The target is an AP2 domain-containing protein from Desulfobulbaceae.

Target sequence: MTKKRNYIGVSQDENGSWKFTVRKANGKMKIGTGYSTAKVAALMRDEYILKHGLDEKSNFPVKRMAKMRNDAYEQMFGSLK

Starting binder sequence: SEPLEILEDLIREAEKSRSPTVRRIGRRIRRRLKKAKKTLSPKRLMMLISLYRSKLFDALEKVHMPHSQ

Co-folded model of the target and the binder:
Amino acid sequence: MTKKRNYIGVSQDENGSWKFTVRKANGKMKIGTGYSTAKVAALMRDEYILKHGLDEKSNFPVKRMAKMRNDAYEQMFGSLK
Amino acid sequence: SEPLEILEDLIREAEKSRSPTVRRIGRRIRRRLKKAKKTLSPKRLMMLISLYRSKLFDALEKVHMPHSQ
Repeated sequence: MTKKRNYIGVSQDENGSWKFTVRKANGKMKIGTGYSTAKVAALMRDEYILKHGLDEKSNFPVKRMAKMRNDAYEQMFGSLK
Repeated sequence: SEPLEILEDLIREAEKSRSPTVRRIGRRIRRRLKKAKKTLSPKRLMMLISLYRSKLFDALEKVHMPHSQ
């Protein structure tokens, strides 16, 4: 069966569900499985990279995602003071 | 916007989840997002979108990445 790849670190299982893989800072692989679409698997992979500050290539614009996450955290936590 | 599109993709995935808990979280966030779009300023809405994105990621992570290390 020929595997089709639209996203970095994303592949489809025989059952049609999507999974991602990414290398963690400690060198071990993180695997997410059971996603409905390749895009969601790629989004979850990118969110994992952002959350943990990993040195991995993302599938979507990292600067936009990182900037918005940081801005929201600062505004939300600052206003909770 | 792209942040809203990301959130909506995660909501749809949560609502399709095999986990009843994750499905409930997805439906709750969809309802709260609809209300927030009508009631919050754009700045506050973007803050809430980021928080909901993080919450959905955490919920989906527990189901789809059970051996998080």

All structures and binding effects here are computed, and it would take experiments to confirm them.

The first mutant is S54E/S68L. In the starting binder, Ser54 of helix 3 grazes the target's Arg69, and Ser68 in the tail hydrogen bonds to the target's Lys30. Introducing S54E/S68L is predicted to lower binding sharply. Glu54 forms no salt bridge with Arg69, Leu68 finds no steady partner, and the binder's Met65 leaves the target's Tyr48. A loosened tail may be responsible, though the two mutations cannot be separated.

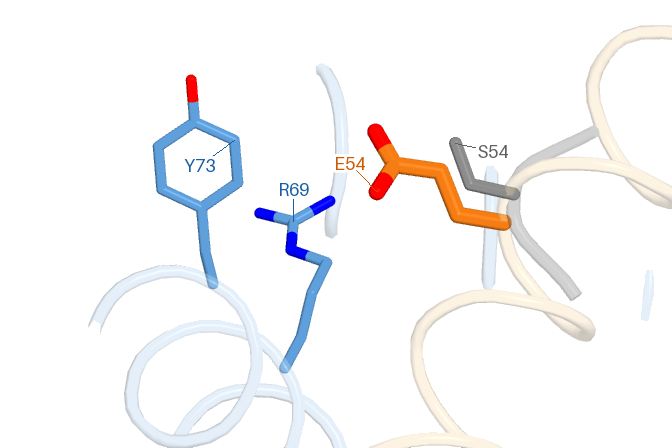
S54E near the target's Arg69 and Tyr73, with the old side chain gray, the new one orange and target residues blue. Each close-up shows one of several predicted models, with close polar atoms joined by dashes; the discussion ignores those that don't recur across predictions.

E13M changes a helix 1 glutamate that packs against the target's Tyr35, Ser36 and Val40 and hydrogen bonds to Ser36, including its backbone. Modelled binding strength for this mutant seems far lower than for the parent, which is still the starting binder. No reliable bound arrangement emerges. Methionine is greasy and a poor hydrogen bond acceptor, so it probably cannot replace the carboxylate at this target loop.

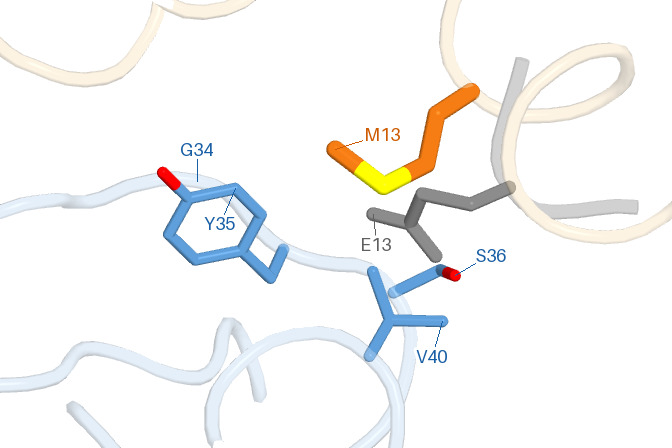
E13M beside the target's Gly34, Tyr35, Ser36 and Val40.

E13Q swaps the same Ser36-binding carboxylate for an amide of similar shape. Basically, it pushes predicted binding steeply downward. Yet Gln13 still hydrogen bonds to the target's Ser36, adds a bond to the Gly34 backbone, and packs on Tyr35 and Val40. These contacts do not explain the loss; the negative charge itself may matter.

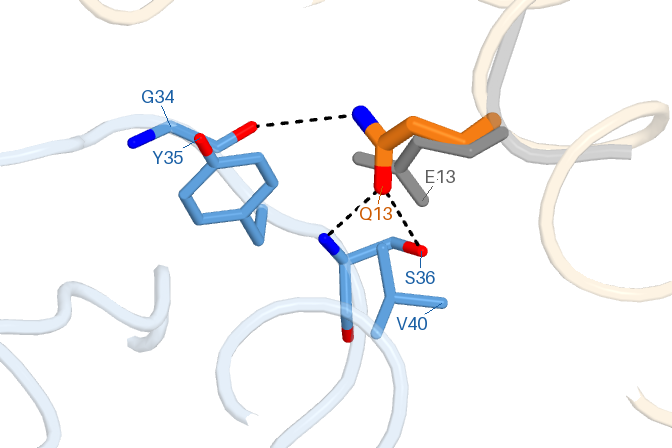
E13Q with the target's Gly34, Tyr35, Ser36 and Val40.

E13A/S68V replaces the binder side chains that hydrogen bond to the target's Ser36 and Lys30. Introducing the pair is expected to lower binding. Ala13 reaches only the target's Val40, and Val68 just brushes Lys30. Losing both polar attachments is a plausible cause, although it is unclear why the drop is smaller than with Gln13.

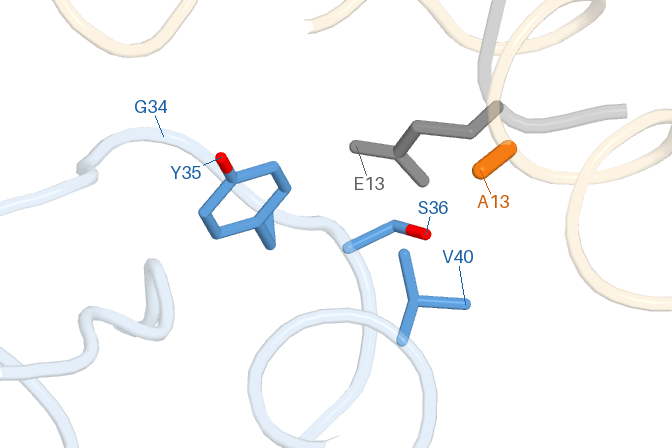
E13A facing the target's Gly34, Tyr35, Ser36 and Val40.

H64L alters the end of helix 3, where His64 lies along the target's Thr33, Gly34 and Tyr35 and hydrogen bonds to the Thr33 backbone, partly through its own backbone. Computed binding strength appears far below the parent's, and the mutant cannot be placed on the target with confidence. Leucine keeps the backbone groups, which suggests that the flat, polar histidine ring helps seat the binder against this strand.

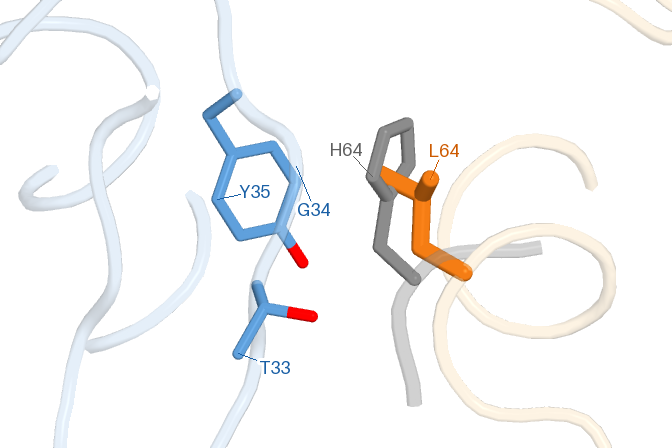
H64L alongside the target's Thr33, Gly34 and Tyr35.

L10Q/K16R changes two helix 1 residues in light contact with the target, Leu10 at Met44 and Lys16 at Ser36. In short, the pair moves predicted binding downward. Gln10 skims the target's Met44 and Glu47, while Arg16 stays marginal at Ser36. So little changes that the cause is uncertain, though a polar amide may sit poorly beside hydrophobic Met44.

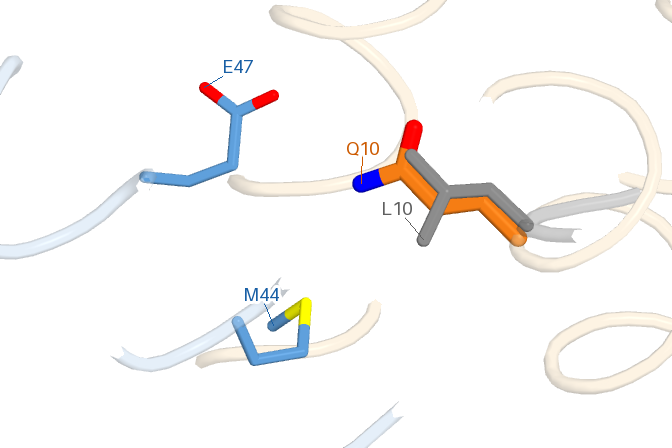
L10Q near the target's Met44 and Glu47.

S54L puts a hydrophobic side chain where serine grazes the target's Arg69. Introducing it is predicted to leave binding about intact. Leu54 packs on Arg69, but the binder's Asp58 loses its salt bridge to the target's Lys51. Gain and loss may cancel, and the parent keeps Ser54.

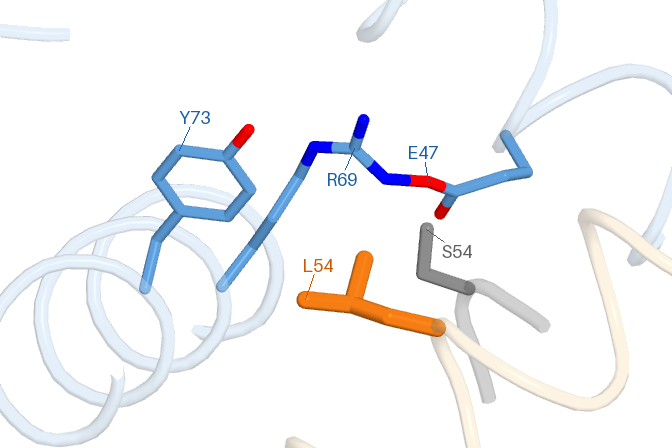
S54L among the target's Glu47, Arg69 and Tyr73.

E2N/L7A acts near the binder's N terminus, where Glu2 hardly reaches the target's Pro61 and Leu7 of helix 1 has no lasting target contact. Modelled binding strength seems higher than for the parent, so this mutant becomes the new parent. Neither new residue holds on to the target, but the binder's Ser1 gains a hydrogen bond to the target's Lys39. The benefit is probably indirect, perhaps from a repositioned N terminus, and cannot be assigned to either mutation alone.

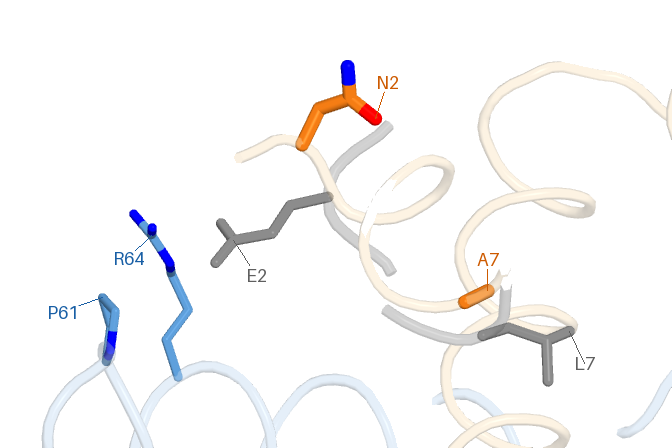
E2N/L7A with the target's Pro61 and Arg64.

S1D/S50Y replaces that Lys39-bonded serine and Ser50 of helix 3, which packs on the target's Arg69 and hydrogen bonds to it through the backbone. Basically, the pair drives computed binding far downward. Asp1 only brushes the target's Phe60, although the binder's Glu5 now pairs with Lys39. Tyr50 packs on the target's Met65 and Met68 instead of Arg69, and the binder's Arg53 stops packing on the target's Glu47. The large ring may disturb a close fit, and the lost Ser1 bond could also contribute.

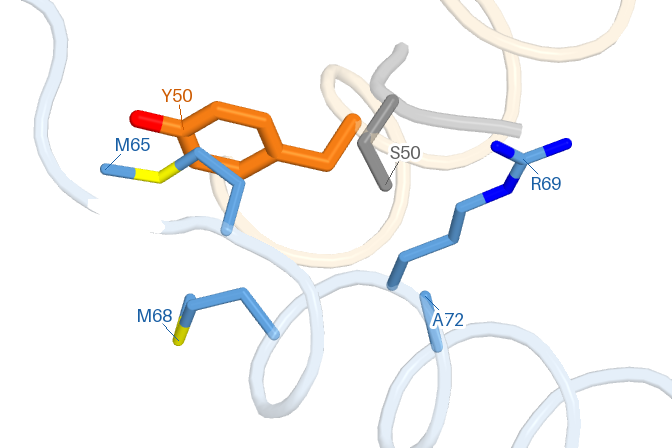
S50Y amid the target's Met65, Met68, Arg69 and Ala72.

R53K/F57W changes the middle of helix 3. Arg53 forms a salt bridge with the target's Glu47 and packs on it and on the target's Met65, while Phe57 rests against the target's Met44, Glu47, Tyr48 and Lys51. Introducing both mutations is expected to weaken binding greatly. Lys53 keeps the salt bridge without the packing, and Trp57 touches the same residues as phenylalanine. Elsewhere, the binder's Ser50 stops packing on Arg69 and its Asp58 loses Lys51. A bulkier ring, a slimmer cation or both may unsettle the helix.

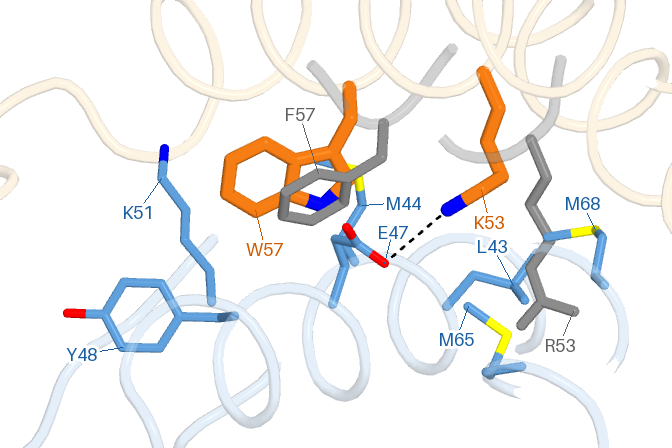
R53K/F57W against the target's Leu43, Met44, Glu47, Tyr48, Lys51, Met65 and Met68.

M47S/E61W also lies in helix 3, where Met47 packs on the target's Ala72 and Glu61 forms a salt bridge with the target's Lys51. Predicted binding strength falls far short of the parent's. Ser47 scarcely reaches the target's Ala72 and Gln75, Trp61 lies on the target's Tyr48, and the binder's Arg53 no longer packs on Glu47. The new aromatic contact apparently cannot make up for the lost packing and charge pairing.

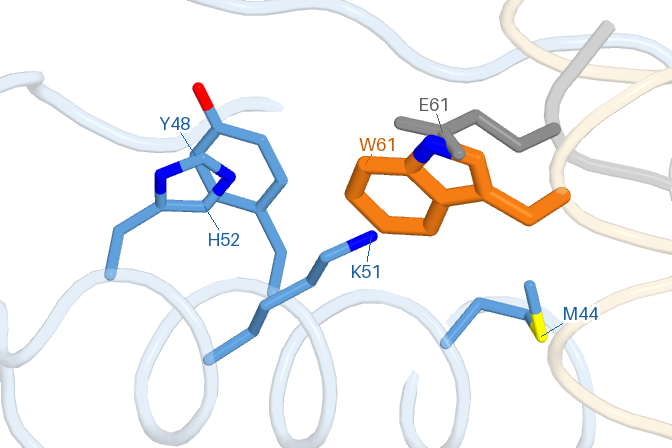
E61W near the target's Met44, Tyr48, Lys51 and His52.

M65F changes the binder's tail methionine, which in this parent packs on the target's Phe20, Lys30 and Met44. Put simply, it pushes modelled binding downward. Phe65 keeps Phe20 and Lys30 but trades Met44 for the target's Gly32. Both residues are hydrophobic, so the flexible methionine may just fit this space better than a rigid ring.

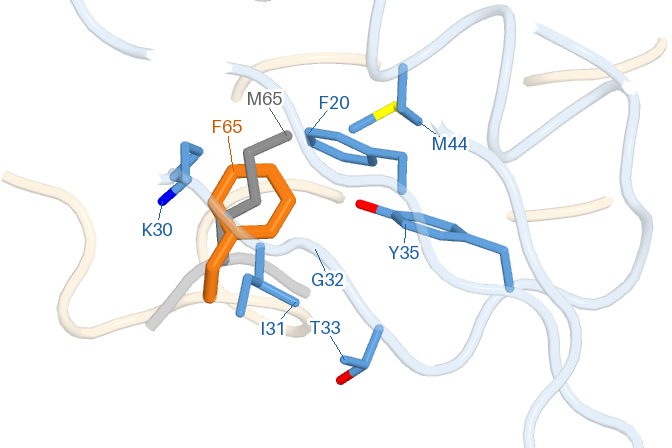
M65F with the target's Phe20, Lys30, Gly32 and Met44.

L40T changes a binder loop residue with no stable target contact. Introducing it is predicted to leave binding essentially as it is. Thr40 also stays clear of the target, and the binder's Met47 picks up the target's Asp71. The position seems to lie outside the interface, and the parent keeps Leu40.

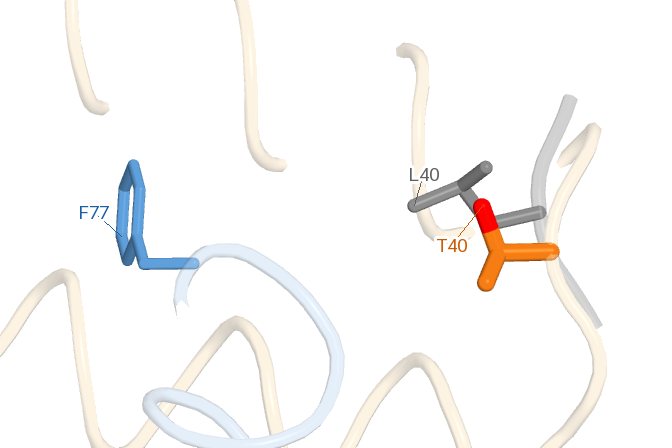
L40T and the target's Phe77.

L51V/F57L shrinks two helix 3 residues: Leu51, which lightly touches the target's Ala72 and Tyr73, and Phe57, which spans the target's Met44, Glu47, Tyr48 and Lys51. Computed binding strength looks much lower than for the parent. Val51 packs on Tyr73, but Leu57 no longer reaches Tyr48 or Lys51, and the binder's Arg53 loses both its packing and its salt bridge with Glu47. Position 57 may need phenylalanine's particular size and shape, though neither replacement there is tested alone.

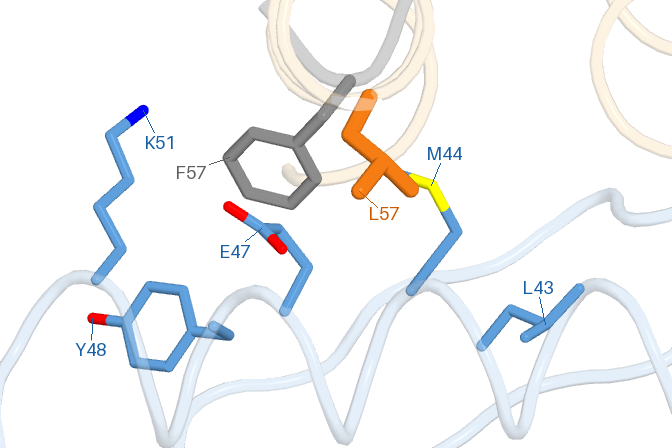
F57L facing the target's Leu43, Met44, Glu47, Tyr48 and Lys51.

I6N makes a polar residue of the helix 1 isoleucine that packs on the target's Leu43. Basically, it pushes predicted binding upward, and the mutant becomes the parent. Asn6 keeps the Leu43 contact and adds a hydrogen bond to the target's Lys39. Further off, the binder's Leu10, Met47 and Ser50 gain contacts with the target's Met44, Asp71 and Met65 backbone, respectively. An amide likely suits this border between hydrophobic and charged surface because it can engage both.

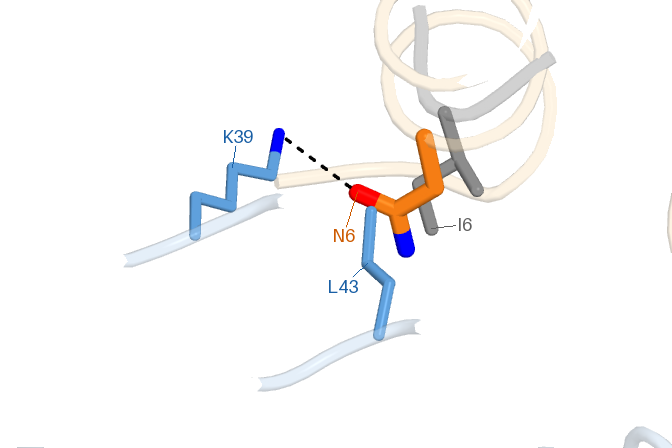
I6N beside the target's Lys39 and Leu43.

M47V/E61Q replaces Met47, now lying across the target's Asp71, Ala72 and Gln75, and Glu61, which pairs with the target's Lys51. Introducing these mutations is expected to lower binding, so the parent stands. Val47 reaches only Ala72, Gln61 merely grazes the target's Met44, and the binder's Ser50 loses its hydrogen bonds to the backbone of the target's Met65 and Arg69. As in M47S/E61W, a shorter residue at 47 comes with a lost charge at 61, so either could be the cause.

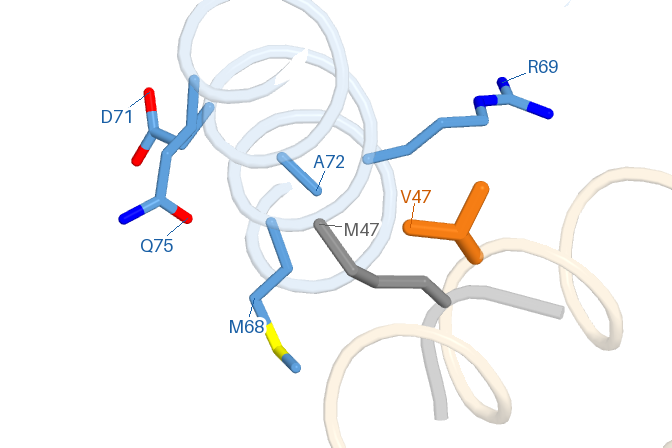
M47V with the target's Met68, Arg69, Asp71, Ala72 and Gln75.

The best design overall carries E2N/I6N/L7A. It has a confidently modelled interface and is predicted to bind far better than the starting binder.

Final binder sequence: SNPLENAEDLIREAEKSRSPTVRRIGRRIRRRLKKAKKTLSPKRLMMLISLYRSKLFDALEKVHMPHSQ

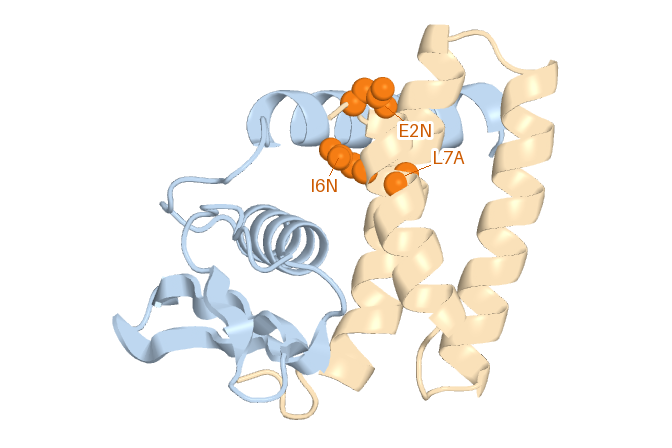
The final complex, with the target pale blue, the binder pale orange and side chains that differ from the start as orange spheres.

Against this target, the predictions favor a binder that keeps Glu13 at the target's Ser36 loop, His64 along its Thr33 strand and a flexible Met65 against its Phe20 and Lys30. Each of these has support from single mutations, and even glutamine is a poor stand-in for Glu13.

Helix 3 supplies the broadest contact, though the evidence there comes mostly from paired mutations. The predictions favor phenylalanine at 57 against the target's Met44 and Tyr48, arginine at 53 for the target's Glu47, and an acid at 61 for its Lys51. They also prefer a small serine at 50 beside the target's Arg69 and a long methionine at 47 over its Ala72. Larger rings at 50, 57, 61 or 65, and shorter side chains at 47 or 57, appear only in mutants with weaker predicted binding.

The predicted gains come from the binder's N-terminal edge, where Ser1 and Asn6 hydrogen bond to the target's Lys39 alongside the salt bridge from the binder's Asp9. The predictions thus favor small polar partners for that lysine, with Asn2 and Ala7 kept together and the central contacts left undisturbed.